Engineer: What is the target, and where does the binder sit?

Analyst: The target is cilia and flagella associated protein 20. A helical minibinder of 79 residues lies across a site made of arginine-rich strands, a loop with exposed hydrophobic side chains, and a neighbouring helix. All structures and binding changes here are computed, not measured.

Engineer: The target sequence is: MFKNTFQSGFLSILYSIGSKPLQIWDKKVRNGHIKRITDNDIQSLVLEIEGTNVSTTYITCPADPKKTLGIKLPFLVMIIKNLKKYFTFEVQVLDDKNVRRRFRASNYQSTTRVKPFICTMPMRLDDGWNQIQFNLSDFTRRAYGTNYIETLRVQIHANCRIRRVYFSDRLYSEDELPAEFKLYLPVQNKAKVVL

The starting binder is: GAEELYRELLRRFNEDSDLFEELLGEMLGSPEGRRLLQEHDRIVMELFRAGGRSPELSEQRKRILVDIYRYIKKHYPNR

A model of the two together, with the target as the first chain:
Amino acid sequence: MFKNTFQSGFLSILYSIGSKPLQIWDKKVRNGHIKRITDNDIQSLVLEIEGTNVSTTYITCPADPKKTLGIKLPFLVMIIKNLKKYFTFEVQVLDDKNVRRRFRASNYQSTTRVKPFICTMPMRLDDGWNQIQFNLSDFTRRAYGTNYIETLRVQIHANCRIRRVYFSDRLYSEDELPAEFKLYLPVQNKAKVVL
Amino acid sequence: GAEELYRELLRRFNEDSDLFEELLGEMLGSPEGRRLLQEHDRIVMELFRAGGRSPELSEQRKRILVDIYRYIKKHYPNR
């Protein structure tokens, strides 16, 4: 999808406020739901993915299983609310040996396990909203001794709320982020909270 | 030889990693299969701790993967 496009700075693949936040995604649901709702903590629309079995309720990008993203930017950043339930996501990458590697992160595993094509690793979320930052080049090097080329697919399972999913060319500090990439948009009435 | 088998492993499973995972799971049913998988896990965790930067450990990983593939071809020839 993005292989033949110029890529620098930021590349967003999901934004919960957008008119069609799942435009490039497919969804699968079993005993759960995927819907846009208002999150009380940020007073704004988010995408909720909830299900009793994390493996059977998810979104996947690209929607077409025969297609790939072709995103070369090495940092995957996800703005995710912890629902205090099991949560997992997976990223498939291409390395410089032309091998497809799957990285799966979950909050219900305690140790990293590196299998020939799939690496699973623990992920800890704080209460509330989190910024998950995933250095795909570093993990590819550490797990397989190879260099990252591009991202082929992103898959996000139950249970979470999502504000935004994007790639970037480096990690940006909060001060460097455009307003639309921050968790909270600037509020006009901020001065009324004085005292 | 070994290099040819490694390339064959990659050609078969690069786009079918779920099948490969299934076969690795079936290998746990035998002492030889468990030994091969345990040796692979040891090498990989050493490589991970080295930051992925060890030509020696990378070569050891390649060799154990070839041994795993030989086991798969011998015990699961129709898969």

Binder Leu9, in helix 1, has no lasting contact with the target. Is predicted binding stronger or weaker with Leu9→Phe?

Analyst: Much weaker, and the mutant has no reliable bound pose. The contacts don't explain why, and the start remains the working design.

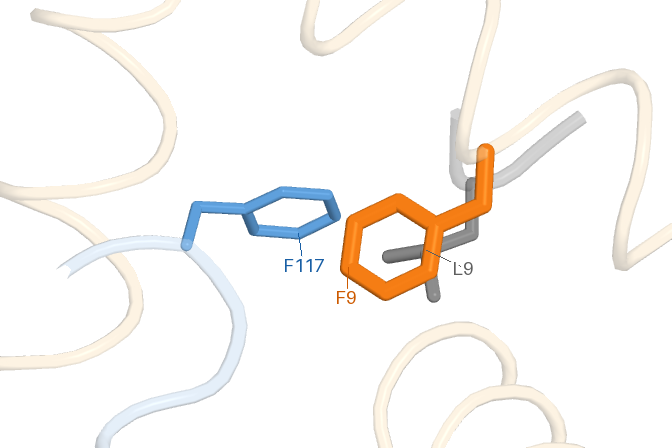
Leu9→Phe beside target Phe117, with the old side chain gray, the new one orange and target residues blue. These views use one predicted model apiece and draw its polar contacts as dashes; a bond that most other predictions lack is treated as absent in the text.

Engineer: Binder Phe48, in helix 3, rests against target Thr112, Arg142 and Ala143. Is Phe48→Lys an upgrade over the working design?

Analyst: No, it's a large predicted downgrade, with no dependable placement. Lysine probably covers this patch poorly, and it brings positive charge toward an arginine.

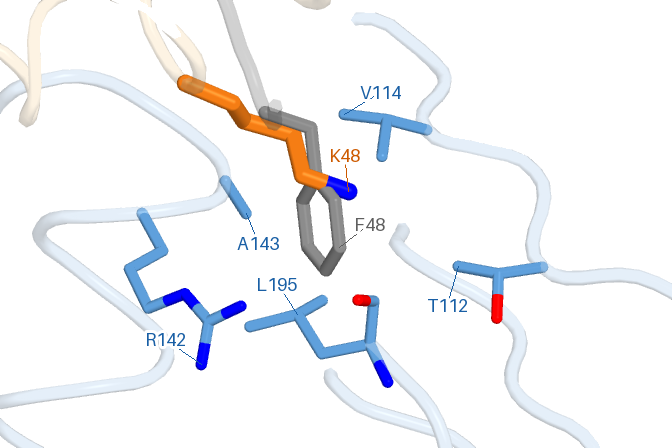
Phe48→Lys with target Thr112, Val114, Arg142 and Ala143.

Engineer: On the same helix, binder Val44 touches target Val114. Does Val44→Arg/Phe48→Ile strengthen binding?

Analyst: No, modelled binding gets far weaker, and no clear pose emerges. Either the charge at a hydrophobic contact or the loss of the ring could be responsible.

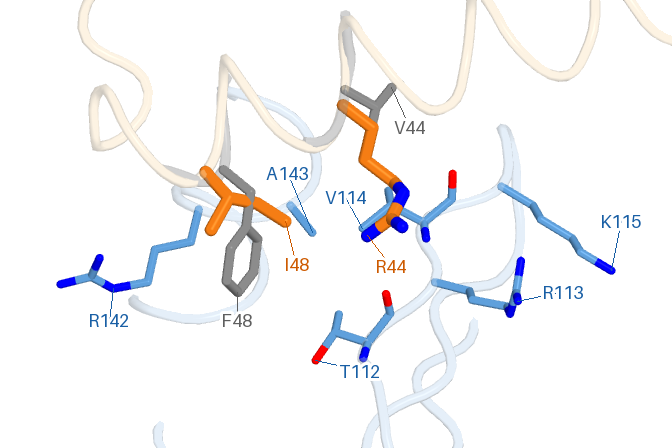
Val44→Arg/Phe48→Ile laid onto the earlier pose, with target Thr112, Val114, Lys115 and Arg142.

Engineer: Binder Gly52, in the loop after helix 3, grazes target Arg141, Arg142 and Gly145. How would Gly52→Ser change the interaction?

Analyst: It is expected to weaken it greatly, leaving the pose uncertain. The loop may need glycine's small size or backbone freedom.

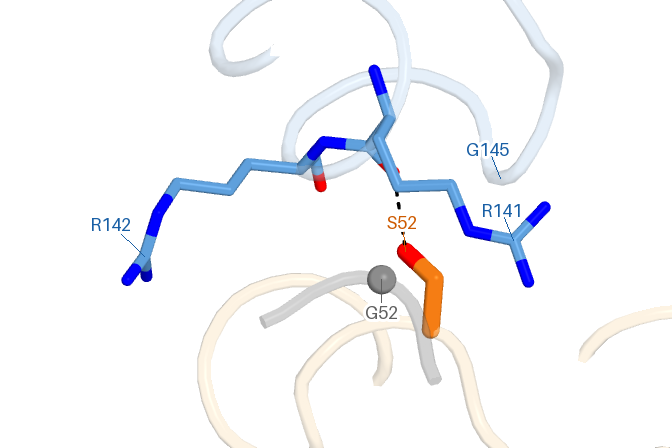
Gly52→Ser with target Arg141, Arg142 and Gly145.

Engineer: Back at binder Phe48, against target Thr112, Arg142 and Ala143, is binding preserved, improved or reduced following Phe48→Gln?

Analyst: Sharply reduced in the prediction, with no settled pose. Glutamine is neutral, so lysine's charge is unlikely to be the whole story. Both mutations remove a broad hydrophobic face.

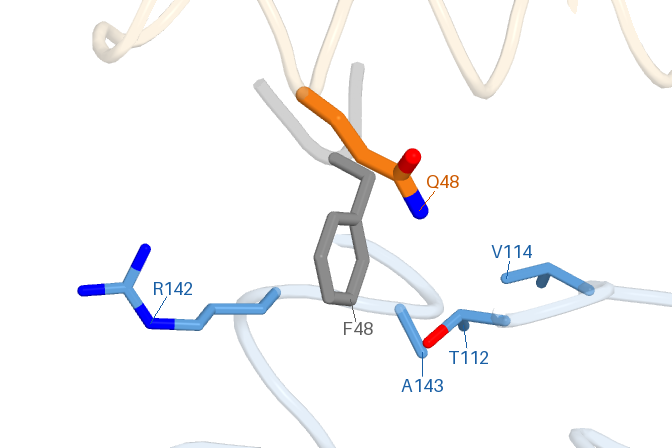
Phe48→Gln laid onto the earlier pose, with target Thr112, Val114, Arg142 and Ala143.

Engineer: Binder Phe20, in helix 2, lies against target Pro116 and Phe117. Does the Phe20→Leu mutant bind more strongly or more weakly?

Analyst: Far more weakly, as computed, and it can't be placed reliably. Leucine is still hydrophobic, so in this design the packing may depend on shape.

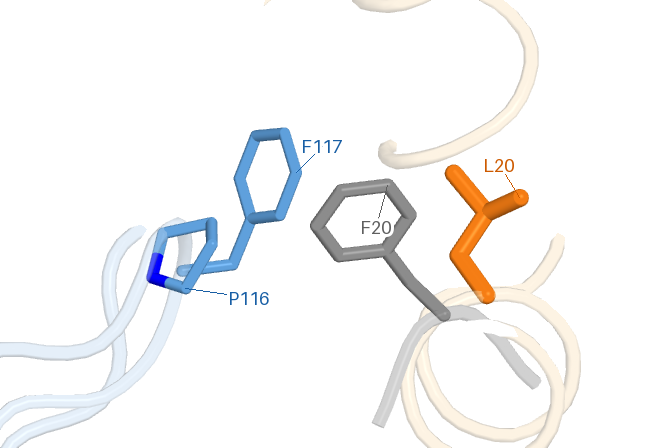
Phe20→Leu with target Pro116 and Phe117.

Engineer: Is Gly52→Trp an upgrade, where the binder's loop skims target Arg141, Arg142 and Gly145?

Analyst: No, it's a steep predicted downgrade without a convincing pose. Small serine and bulky tryptophan both fare badly, which suggests the turn needs glycine itself.

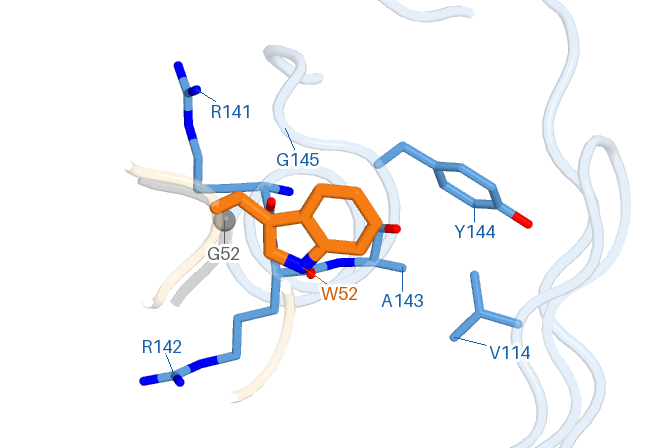
Gly52→Trp laid onto the earlier pose, with target Arg141, Arg142, Tyr144 and Gly145.

Engineer: Binder Phe13, in helix 1, meets target Phe117. Does Phe13→Val strengthen binding?

Analyst: No, predicted binding gets much weaker, and the pose is unresolved. Valine is probably too short to replace the contact between rings, and it suits helices less well.

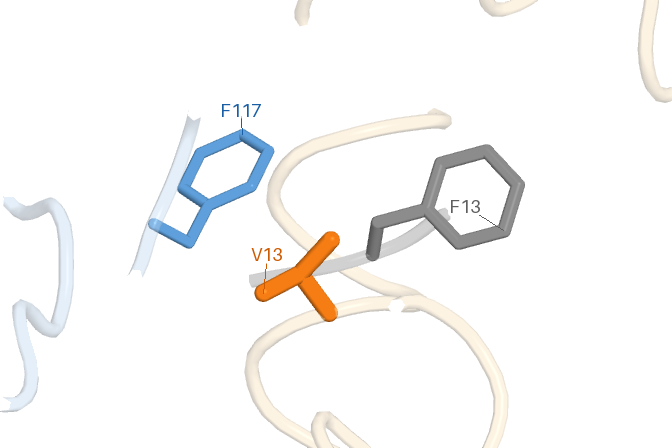
Phe13→Val with target Phe117.

Engineer: Binder Gly51, also in the loop, lightly brushes target Arg141 and Arg142. What would Gly51→Pro do to the interaction?

Analyst: It would weaken it severely, by the prediction, with no trustworthy pose. Proline restricts the backbone and may distort the turn.

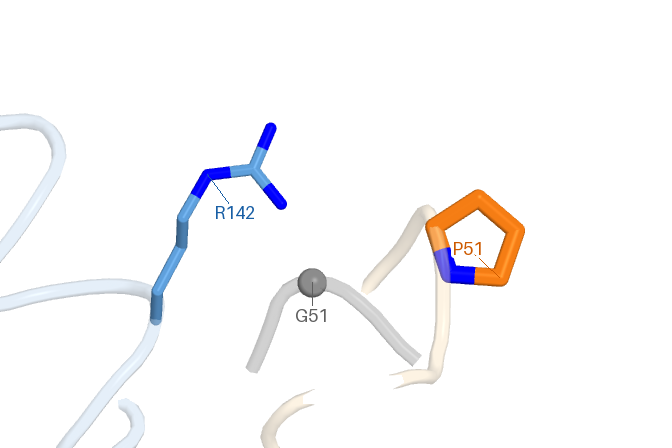
Gly51→Pro laid onto the earlier pose, with target Arg142.

Engineer: Binder Glu21, in helix 2, contacts target Ile118 and forms a salt bridge with Lys115. Does Glu21→Gln preserve, improve or reduce binding?

Analyst: It greatly reduces computed binding, and no firm pose remains. Glutamine has a similar shape but no charge, which points to the salt bridge. The working design is still the start.

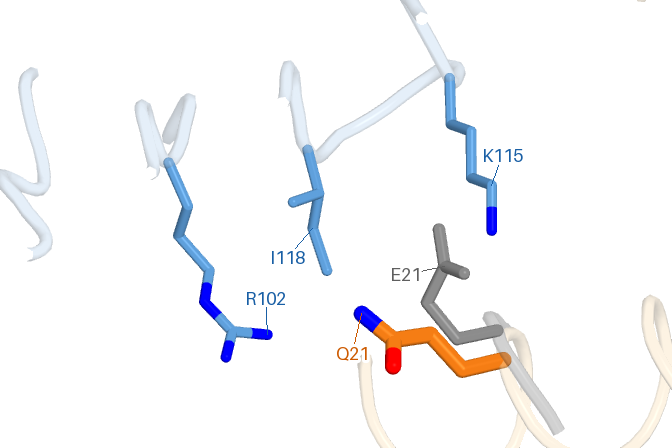
Glu21→Gln laid onto the earlier pose, with target Arg102, Lys115 and Ile118.

Engineer: Binder Ser58, in helix 4, makes no consistent target contact. Is binding stronger or weaker with Ser58→Leu?

Analyst: Much stronger, as modelled, so this becomes the working design. Leu58 only grazes target Tyr144 and Gly145, but binder Arg61 now leans on Tyr144 and hydrogen-bonds to its backbone. Binder Leu24 loses its contact with target Pro116. Leucine favors helices, so it may help indirectly by steadying helix 4 against the target.

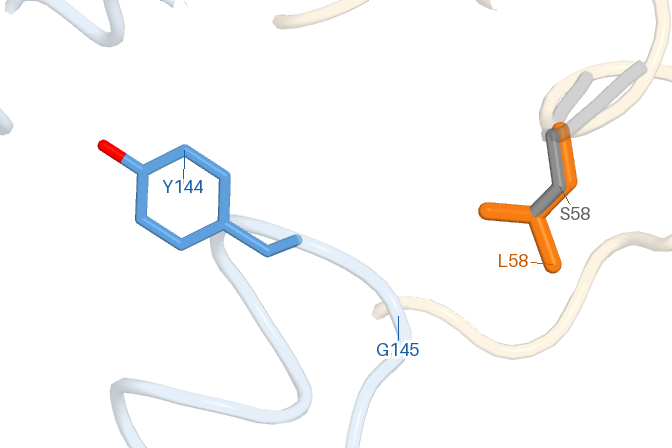
Ser58→Leu with target Tyr144 and Gly145.

Engineer: With Leu58 in place, binder Glu21 still pairs with target Lys115 and touches Ile118. Is Glu21→Tyr an upgrade?

Analyst: No, it's a major predicted downgrade. Tyrosine lies against target Lys115, Phe117 and Ile118 and hydrogen-bonds to the backbones of the latter two. However, the salt bridge is gone, as is the hydrogen bond from binder Ser17 to target Arg102. As with glutamine, losing the charge seems costly, even with new contacts in its place.

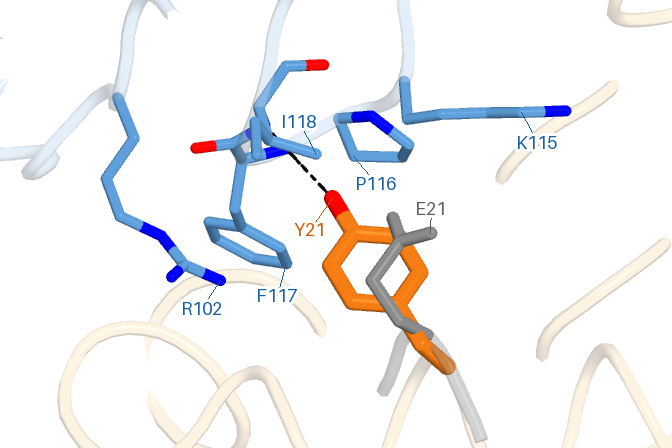
Glu21→Tyr with target Arg102, Lys115, Phe117 and Ile118.

Engineer: In the working design, binder Leu9 just reaches target Phe117, and binder Val44 sits against target Val114. Does Leu9→Phe/Val44→Ala strengthen binding?

Analyst: Yes, it strengthens predicted binding, and both mutations carry forward. Phe9 settles against Phe117, while Ala44 keeps the Val114 contact. Binder Glu21 gains a salt bridge to target Arg102, and binder Leu24 and His40 gain contacts with target Phe117 and Lys115, respectively. Binder Asn14 lets go of target Val99, and binder Ser17 of target Arg102 and Phe117.

Added aromatic packing may help, but neither mutation can take the credit alone. Leu9→Phe by itself fares badly in the starting design, so its effect may depend on Leu58, Ala44 or both.

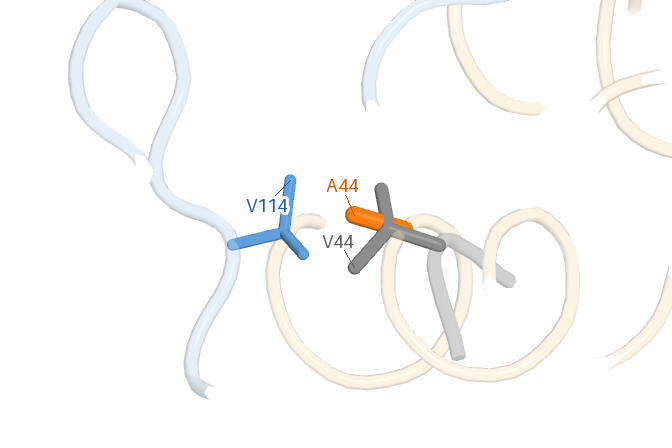
The Val44→Ala mutation with target Val114.

Engineer: Binder Phe48 now nestles among target Thr112, Val114, Phe139, Arg142 and Ala143. How would Phe48→Gln change the interaction here?

Analyst: It is predicted to weaken it greatly, so Phe48 stays. Glutamine makes only a glancing contact with Arg142. The ring apparently fills the space between the target's loop and helix, which fits every replacement tried here.

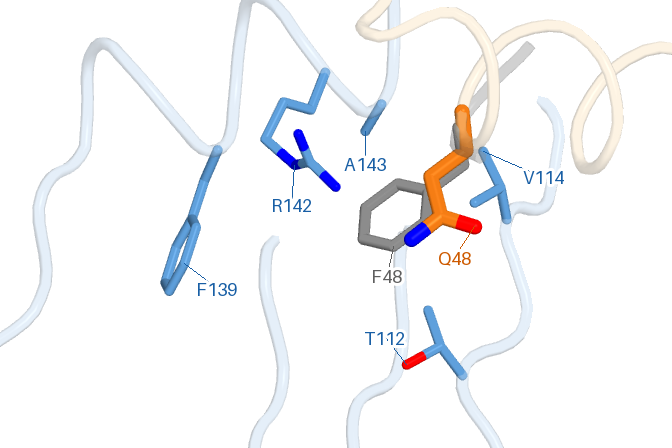
Phe48→Gln with target Thr112, Val114, Phe139, Arg142 and Ala143.

Engineer: Binder Phe20 has no persistent target contact in the current working design. Is binding preserved, improved or reduced following Phe20→Ala?

Analyst: Improved, in the prediction, and the mutation is kept. Ala20 touches target Phe117. Binder Phe9, Asn14 and Glu15 gain contacts with target Pro116, Val99 and Arg100, respectively. Binder Glu21 loses its bridge to target Arg102, while binder Leu24 and Asp41 part from target Phe117 and Lys115, respectively.

With Phe9 present, a large ring at position 20 may be redundant, and removing it may let the helices settle. The Phe20→Leu mutant has no Phe9 and replaces a ring that is touching the target, which could explain the contrast.

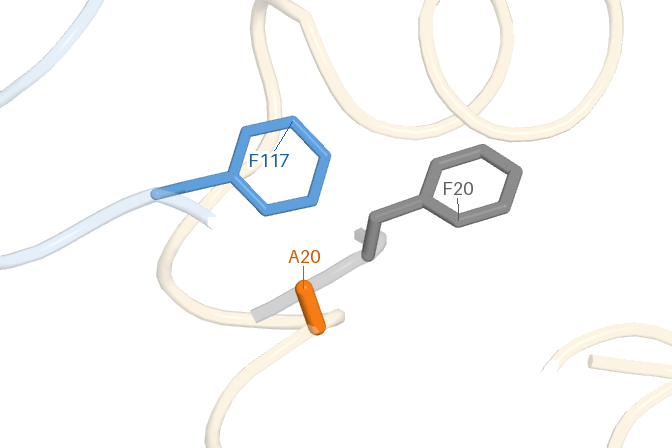
Phe20→Ala with target Phe117.

Engineer: Which design comes out best overall?

Analyst: The one carrying Leu9→Phe/Phe20→Ala/Val44→Ala/Ser58→Leu. Its predicted binding is far stronger than the start's, and its interface is modelled with confidence.

Its sequence is: GAEELYREFLRRFNEDSDLAEELLGEMLGSPEGRRLLQEHDRIAMELFRAGGRSPELLEQRKRILVDIYRYIKKHYPNR

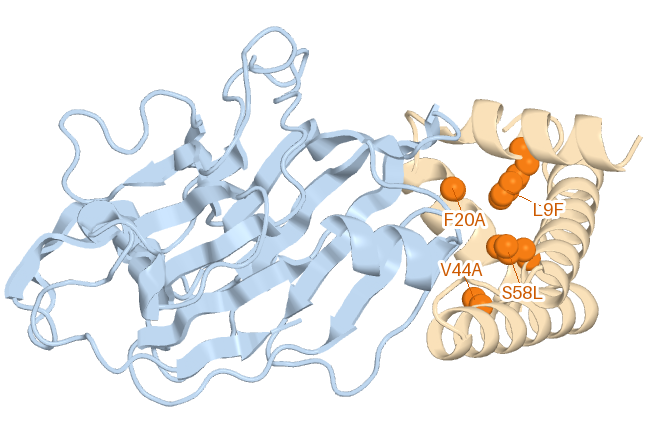
The final complex, with the target pale blue, the binder pale orange and side chains that differ from the start as orange spheres.

Engineer: What does this target want from a binder?

Analyst: The predictions favor a hydrophobic cradle around target Pro116 and Phe117, built from binder Phe9, Leu10, Phe13, Ala20, Leu24, His40 and Leu65. Position 13 does better with its ring, while the preferred sizes at 9 and 20 appear to depend on the surrounding residues. They also favor aromatic Phe48 between the target's loop and helix, a small nonpolar residue at 44 against target Val114, and leucine at 58 near target Tyr144.

The target's basic residues suit acidic partners, with binder Glu21 facing target Lys115 and binder Asp18 facing target Arg102. Binder Asn14 adds hydrogen bonds to the backbone of target Asn98 and Arg100, though no mutant tests positions 14 or 18.

The predictions argue against neutralizing Glu21, replacing Phe13 or Phe48, or substituting the loop glycines at 51 and 52, however slight their contact with the target.